# Fitting a nanobody to the helix ends and loops of 2-amino-3-ketobutyrate CoA ligase

A protein surface that mixes charged side chains, exposed backbone and small nonpolar patches poses an awkward chemical problem. A binder can profit from covering the nonpolar parts, but any polar group that it strips of water along the way needs a new partner. A site on 2-amino-3-ketobutyrate CoA ligase from Bacillota presented this mixture to a nanobody of 124 residues.

Target sequence: MAAISAVMNKNDAILSDELNHTSIIDGCRLSKAKIICVNHSDMDDLRRKAKEAVESDQYNKVMYITDGVFSMDGDVAKLPEIVKIAEEFGLLTSLM

Starting nanobody: QVQLVESGGGLVQAGGSLRLSCAASRRIYRHYAIAWFRQAPGKEREFVAKIETYDDSTTYGDSVKGRFTISRDNAEYLVYLQMDSLKPEDTAVYYCAAMPLYILDLSASRVLYWGQGTQVTVSS

Predicted complex (target, then binder):
């Protein structure tokens, strides 16, 4: 929680997995960044919303936050695609 | 559309100085690290310097440490390379480049966008 608000502020956006734990969502709210919900494990939705956020030119930083538990539950195969999307659009990433 | 434009290259005597500028689009400037690479005749593109967008941390190639300084102007979306104590071996085409943020692999293969380059020639 403290790490999110130390890095992100009201001029920034956070792409947040729809199934993120409440504590992650509360941390995002404390930062005052715009929260954009991304469908769980949907890489097409992630790419679409990342593209829109970056190309809108409304935000200084854009971060993708996902719960580390999802990676342990077999979503590890999607990490390469997440990294590719993050590099394509210049996103910060956080596995919590 | 043009993403990165270099300027400021030219001919300079050994021991002299030159300042290169890179104009970046706002999207590139905000979301990527900006780096300089150079390519001497017959050689591969070589990393010169990088500045991170959010905390201004800098990285330099070993051959230019202490002589070159990378900096930025956030108001104009400009990144500068101040080159001091120039040597003939600094002669190259210098490229502005956009790289992923905070990446440790500084090879040219990690560059996402290249400028067109500006020639720097250092004579004896």
């Amino acid at each position: 929680m403290a790490a999110i608000s130390a890095v992100m502020n009201k001029n920034d956006a956070i792409l947040s997995d729809e199934l993120n734990h409440t504590s992650i969502i509360d941390g995002c709210r404390l930062s005052k960044a715009k929260i954009i919900c991304v469908n769980h494990s949907d890489m097409d939705d992630l790419r679409r919303k990342a593209k829109e956020a970056v190309e809108s030119d409304q935000y200084n930083k854009v971060m993708y936050i996902t719960d580390g538990v999802f990676s342990m539950d077999g979503d590890v195969a999607k990490l390469p695609e997440i990294v590719k999307i993050a590099e394509e659009f210049g996103l910060l990433t956080s596995l919590m | 559309q043009v993403q990165l434009v270099e300027s400021g290259g030219g001919l300079v005597q050994a021991g002299g100085s030159l300042r290169l500028s890179c104009a970046a689009s706002r999207r590139i400037y905000r979301h990527y690290a900006i780096a300089w690479f150079r390519q001497a005749p017959g050689k591969e593109r070589e990393f010169v310097a990088k500045i991170e967008t959010y905390d201004d941390s800098t990285t330099y190639g070993d051959s230019v440490k202490g002589r070159f300084t990378i900096s930025r102007d956030n108001a104009e979306y400009l990144v500068y390379l101040q080159m001091d104590s120039l040597k003939p071996e600094d002669t190259a085409v210098y490229y502005c480049a956009a790289m992923p943020l905070y990446i440790l692999d500084l090879s040219a293969s990690r560059v996402l966008y290249w400028g067109q380059g500006t020639q720097v020639t250092v004579s004896s």

Residues are numbered sequentially along each chain, with no antibody numbering scheme. On the target, the site comprised V54, E55, E87, E88 and F89 in helices, K61, V62 and L92 in strands, and D57, Q58, Y59, N60 and G90 in loops. All structures and binding outcomes here were computed, and none was backed by experiment.

Each round made one or more mutations in the incumbent, the best design up to that point, within the nanobody's three binding loops, CDR1, CDR2 and CDR3. The first incumbent was the starting design, which could not be placed on the target with confidence.

## The tyrosines of CDR2 and CDR1

Round 1 made Y54I in CDR2, and benchmarked against the incumbent, the variant ranked about equally for predicted binding. Neither the tyrosine nor the smaller, branched isoleucine gave a reliable pose, so there were no contacts to compare. The starting design stayed in place.

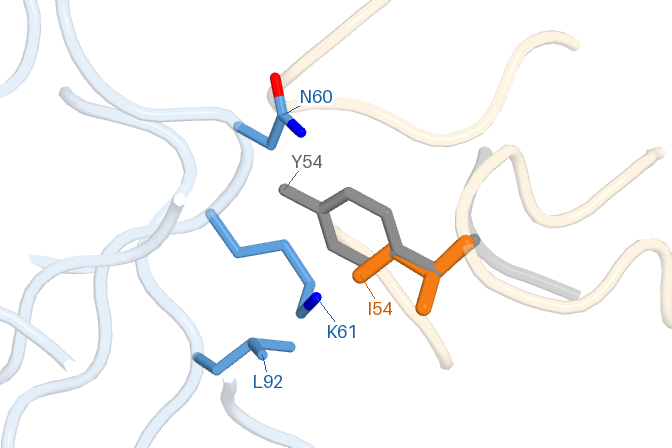
Binder mutation Y54I, with the old side chain in gray, the new one in orange and target residues N60, K61 and L92 in blue. These views use one predicted model apiece and draw its polar contacts as dashes; the text goes by what most predictions agree on, which may be fewer bonds.

When Y32F in CDR1 was modelled in round 2, the complex was stabilized. A well-defined pose emerged, with binder F32 resting against target E88, F89 and G90, where a helix gave way to a loop. Phenylalanine is tyrosine without its hydroxyl, so a reasonable inference was that this spot accepted a ring but had no room or no partner for the polar tip. Y32F was carried forward.

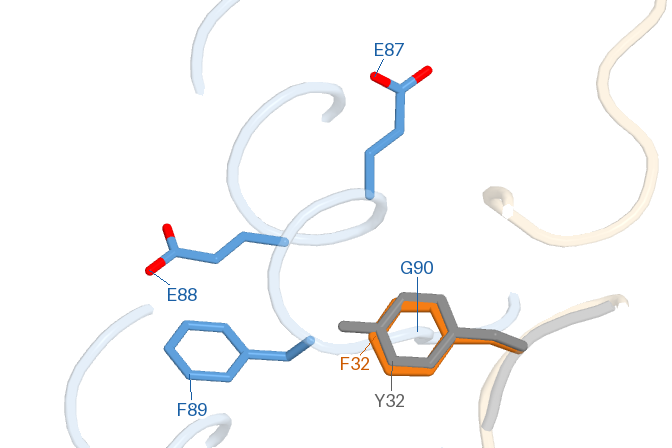
Binder mutation Y32F beside target E87, E88, F89 and G90.

## Charge and nonpolar contact in CDR3

In round 3, the CDR3 mutation R110Y yielded a binder predicted to be far looser than the incumbent. Binder R110 had formed a salt bridge with target E87, and with tyrosine there the nanobody had no dependable placement. Tyrosine can donate a hydrogen bond, but it lacks the positive charge and flexible reach that probably suited the glutamate. Arginine was retained.

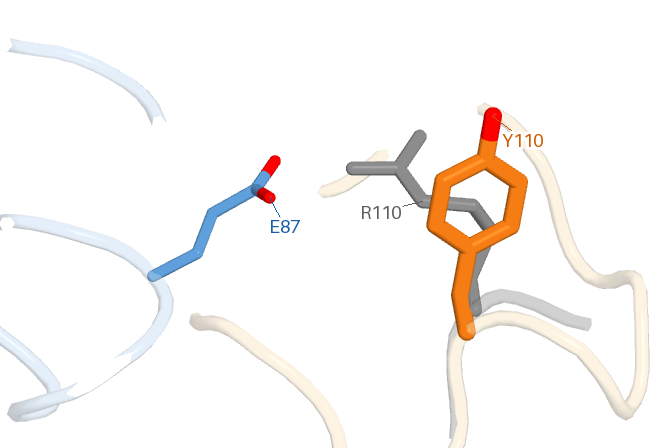
Binder mutation R110Y with target E87.

When L101A was put into CDR3 in round 4, predicted affinity fell steeply. Binder L101 had lain against target L92, a pairing that lets two leucines shield each other from water. The alanine variant had no convincing pose, perhaps because a methyl group could not span the gap, and it was discarded.

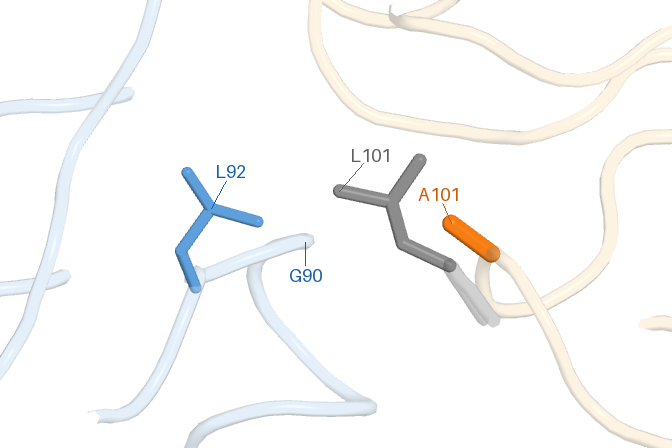
Binder mutation L101A near target G90 and L92.

## The rings of CDR1 and CDR2

Round 5 combined H31S and F32G in CDR1, and the result was a large loss in computed affinity. Binder H31 had packed against target V54 and G90, while F32 had covered E88, F89 and G90. Removing both rings left the pose unresolved. Lost packing and the flexibility of glycine were both plausible causes, but the damage could not be assigned to either mutation alone.

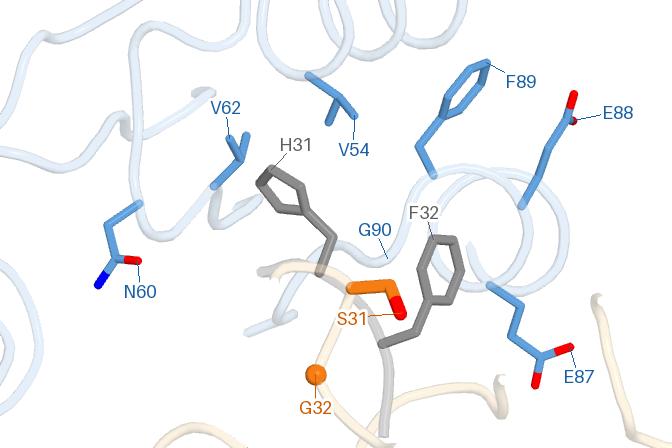
The H31S and F32G variant laid onto the earlier design's pose, with target V54, N60, V62, E87, E88, F89 and G90.

According to the model, F32N in round 6 probably lowered affinity by a wide margin. With asparagine replacing the ring that had met target E88, F89 and G90, no trustworthy pose remained. Both tyrosine and asparagine had now fared worse than phenylalanine, which suggested a preference for a wholly nonpolar side chain. Even a glutamate offers such a partner the methylene groups of its stem.

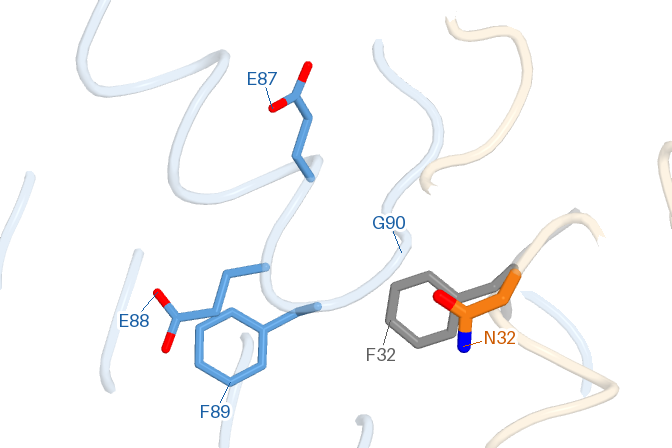
Binder mutation F32N alongside target E87, E88, F89 and G90.

Round 7 tried Y54I again, now alongside F32, and this variant ranked above the incumbent for predicted binding. Binder Y54 had made a hydrogen bond to the backbone of target N60 and packed against K61 and L92. Isoleucine kept only the K61 contact, but elsewhere binder R30 gained a hydrogen bond to target N60. The smaller side chain may have let CDR1 settle more favorably against that target loop.

Y54I joined the incumbent. The same mutation had made no evident difference in round 1, so a neutral result in a design without a settled pose had said little about its worth in another background.

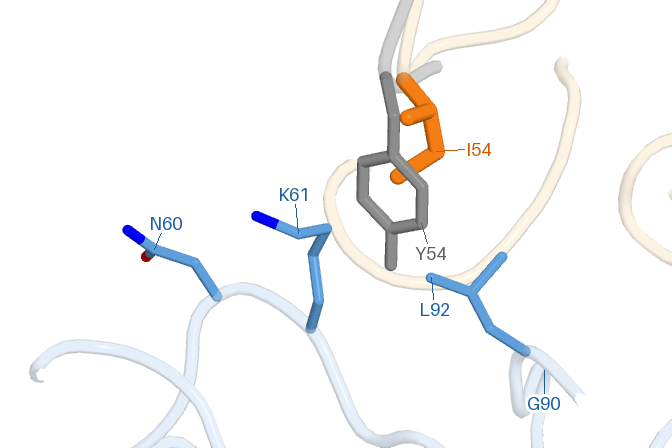
Binder mutation Y54I with target N60, K61, G90 and L92.

Modelling H31F together with F32Y in round 8 greatly destabilized the complex. The incumbent's two rings had spanned target V54, E88, F89 and G90, whereas the new pair, though still aromatic, gave no reliable placement. The hydroxyl restored at binder position 32 was a natural suspect after round 2, but H31F was not tested alone and might have contributed. Neither was kept.

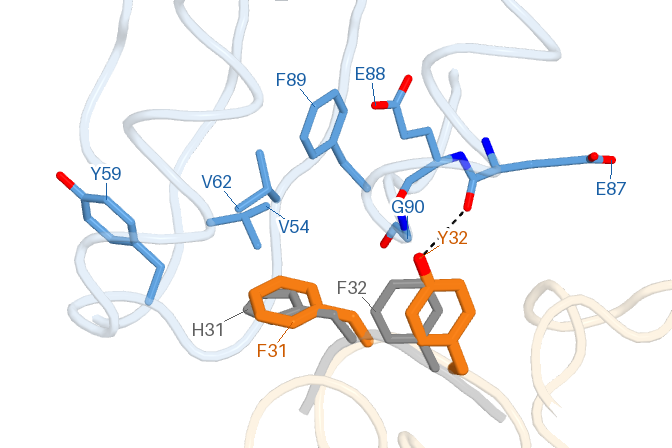
Binder mutations H31F and F32Y among target V54, Y59, V62, E87, E88, F89 and G90.

## CDR1 and CDR3 around the target's helix ends

Round 9 paired R27Y in CDR1 with L101V in CDR3 and yielded a much looser binder in the prediction. Binder R27 had rested on target V54. In a shifted pose, the tyrosine touched V54, N60, K61 and V62, hydrogen-bonded through its own backbone to D57, and bonded to the backbone of F89 and G90. Binder H31 also gained packing against target K61 and a hydrogen bond to the N60 backbone.

Against these gains, binder V101 lost the leucine's hold on target L92. Binder R26 and R30 both lost their salt bridges to target D57, and R30 also lost its hydrogen bond to that residue's backbone. The new contacts apparently did not repay these losses, though the share of each mutation was unknown. The pair was dropped, however well connected the tyrosine looked.

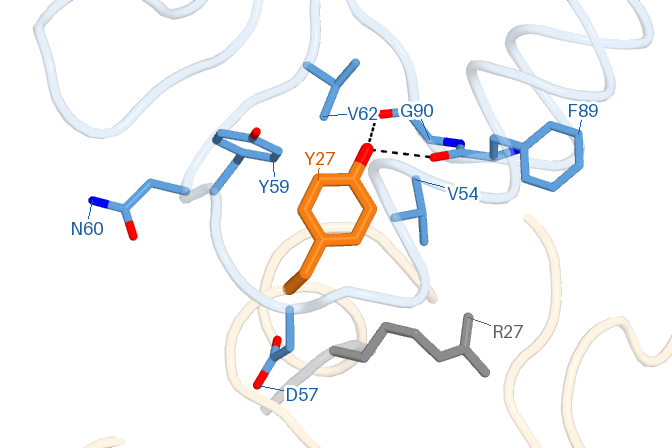
Binder mutation R27Y with target V54, D57, Y59, N60, V62, F89 and G90.

When L112F went into CDR3 in round 10, expected affinity fell. Binder L112 had only grazed target E87, and the larger phenylalanine packed against both E87 and E88. Binder I54 gained contact with target L92, while F32 lost contact with target E88. The new ring may have competed with F32 for the helix end, or screened two carboxylates from water without offering them a partner. Leucine stayed.

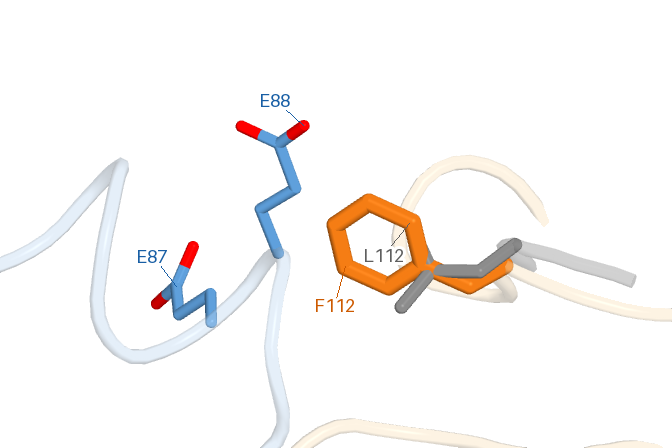
Binder mutation L112F beside target E87 and E88.

The round 11 variant, L101S, showed a loss in predicted affinity. Serine made no lasting contact where leucine had met target L92, and although binder I54 now reached L92, that evidently did not compensate. Alanine, valine and serine had each appeared in a losing variant, consistent with a need for leucine's nonpolar reach. The contacts did not explain why serine cost less than alanine.

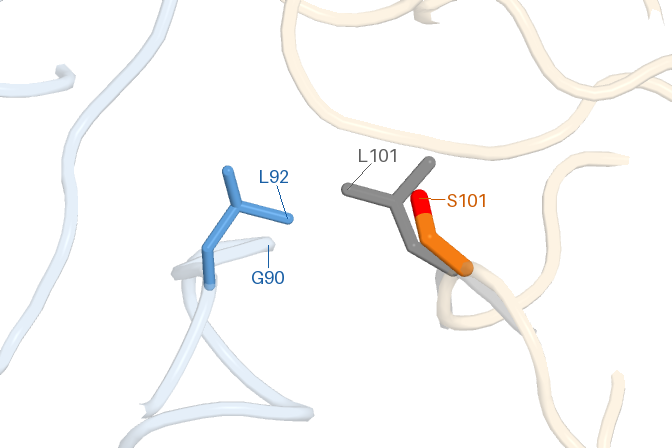
Binder mutation L101S near target G90 and L92.

In round 12, the model indicated that H31M in CDR1 probably cut affinity sharply. Histidine had sat against target V54 and G90, and with methionine the nanobody could not be positioned with any certainty. A flexible nonpolar chain was apparently no substitute for the compact ring or its polar nitrogens, and H31 was retained.

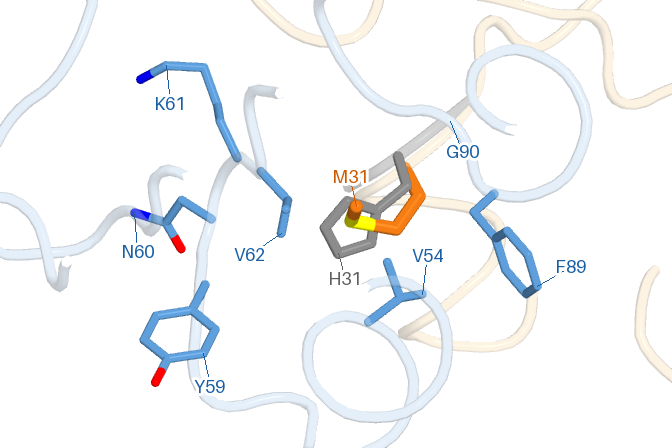
Binder mutation H31M among target V54, Y59, N60, K61, V62, F89 and G90.

When P100D in CDR3 was modelled in round 13, the complex was severely destabilized. Binder P100 had packed against target E87, and the aspartate variant had no credible pose. A negative charge next to that glutamate would likely be repelled, and losing proline may also have loosened the loop that carried binder L101. This one substitution could not separate the two effects, and the incumbent stood.

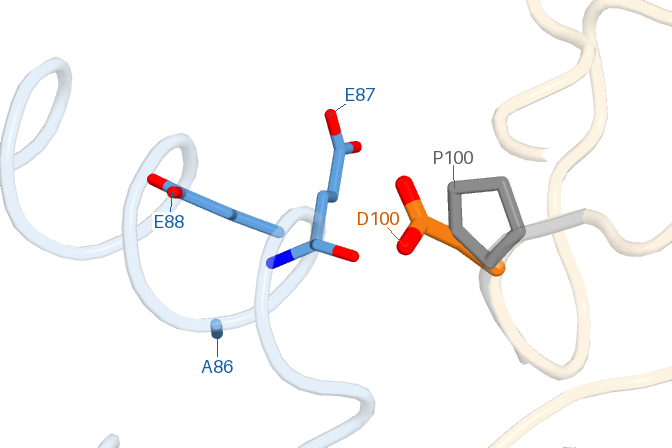
The P100D variant laid onto the earlier design's pose, with target A86, E87 and E88.

Round 14 introduced D56G in CDR2 and L112I in CDR3, and the variant ranked higher than the incumbent for computed binding. Binder position 56 had no persistent target contact as either aspartate or glycine. Binder I112 brushed target E87 and E88, where leucine had brushed only E87, and binder I54 gained packing against target L92.

These small changes did not clearly explain the gain, especially as the same I54 contact had appeared in two losing variants. Glycine may have relaxed CDR2, or removing a negative charge may have helped near an acid-rich site, but neither mutation was tested alone. Both were carried forward.

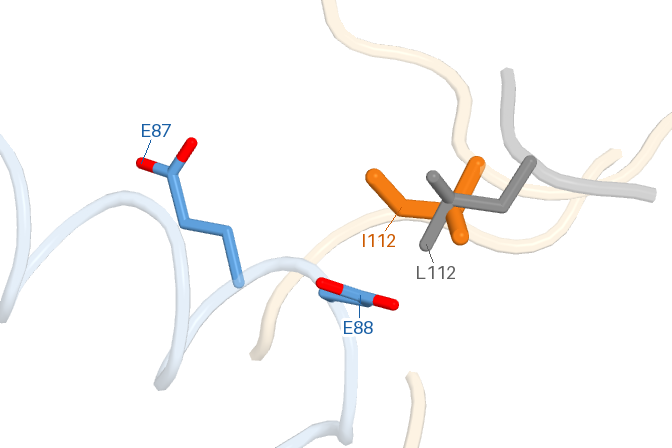
Binder mutation L112I beside target E87 and E88.

## CDR1 along the target's V54 to N60 segment

H31W, applied in round 15, yielded a far looser binder by prediction. In this incumbent, binder H31 had touched target V54, K61 and G90, while the tryptophan variant lacked a well-defined pose. The double ring may have been too bulky, yet bulk alone could not account for every result here, since methionine had also failed, as had serine and phenylalanine in paired mutations. Histidine's particular shape and polarity seemed the likelier requirement, and it stayed.

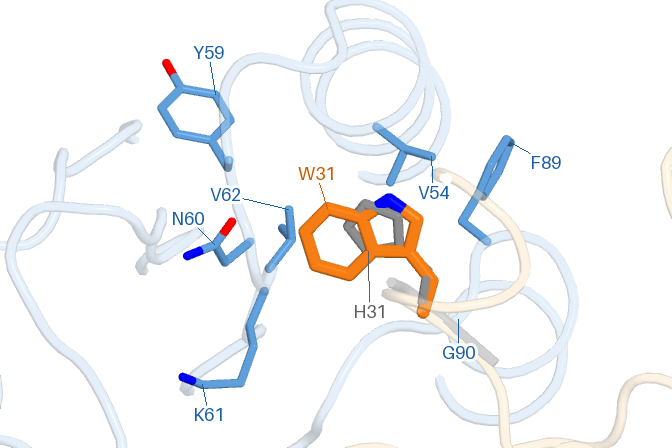
Binder mutation H31W among target V54, Y59, N60, K61, V62, F89 and G90.

When R26L was put into CDR1 in round 16, predicted affinity rose. Binder R26 had formed a salt bridge with target D57, whereas leucine made no sustained contact with the target. Its neighbors changed partners, however. Binder R27 gained a salt bridge to D57 and a hydrogen bond to the backbone of target E55, while binder R30 gave up its D57 salt bridge and gained a hydrogen bond to the backbone of target Y59.

The benefit thus appeared to be indirect. Three nearby arginines may have been competing around one aspartate, and removing one perhaps let the others find better arrangements. R26L was kept.

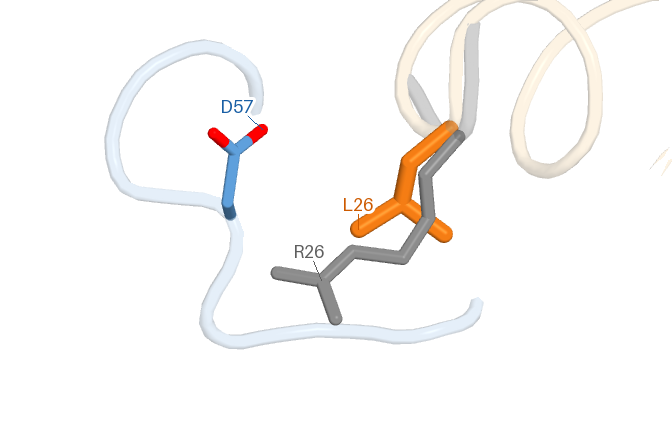
Binder mutation R26L with target D57.

## The assembled interface

The best design overall carried R26L, Y32F, Y54I, D56G and L112I. It ranked far above the starting nanobody for predicted binding, and its interface was modelled with confidence.

Final nanobody: QVQLVESGGGLVQAGGSLRLSCAASLRIYRHFAIAWFRQAPGKEREFVAKIETIDGSTTYGDSVKGRFTISRDNAEYLVYLQMDSLKPEDTAVYYCAAMPLYILDLSASRVIYWGQGTQVTVSS

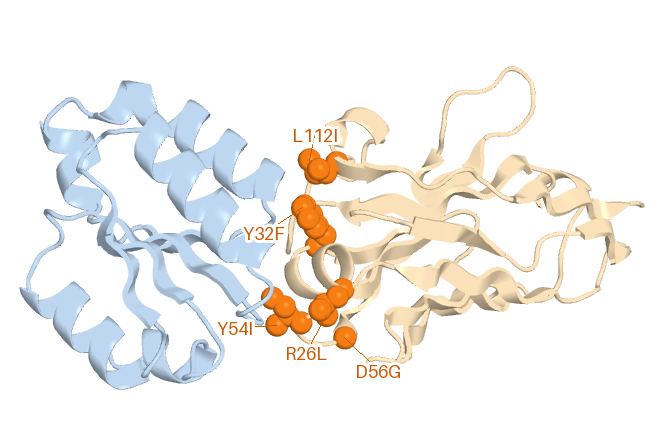
The whole final complex, with the target in pale blue, the binder in pale orange and the side chains that differ from the start as orange spheres.

The predictions favored a binder that fitted closely over the target's nonpolar patches. In CDR1, that meant histidine at position 31 against target V54 and G90, and phenylalanine at 32 against target F89 and G90. Target L92 was covered by binder L101, Y102 and I54, the last also lying against target K61, although Y102 was never varied.

Around this packing, the predictions favored arginines with distinct partners. Binder R110 paired with target E87, R27 engaged target D57 and the E55 backbone, and R30 hydrogen-bonded to target N60 and the backbone of D57 and Y59. Proline at binder position 100 suited the approach to E87, and leucine did better than a further arginine at 26. Glycine at 56 and isoleucine at 112 were supported only as a pair.

The changes to avoid in the binder, by the same predictions, were replacing H31, adding polarity at 32, shortening L101, putting an acid at 100, giving up the arginine at 110 and placing a bulky ring at 112. Extra contacts at a mutated residue were a poor guide on their own, and the favored designs were those in which the loops fitted the site together.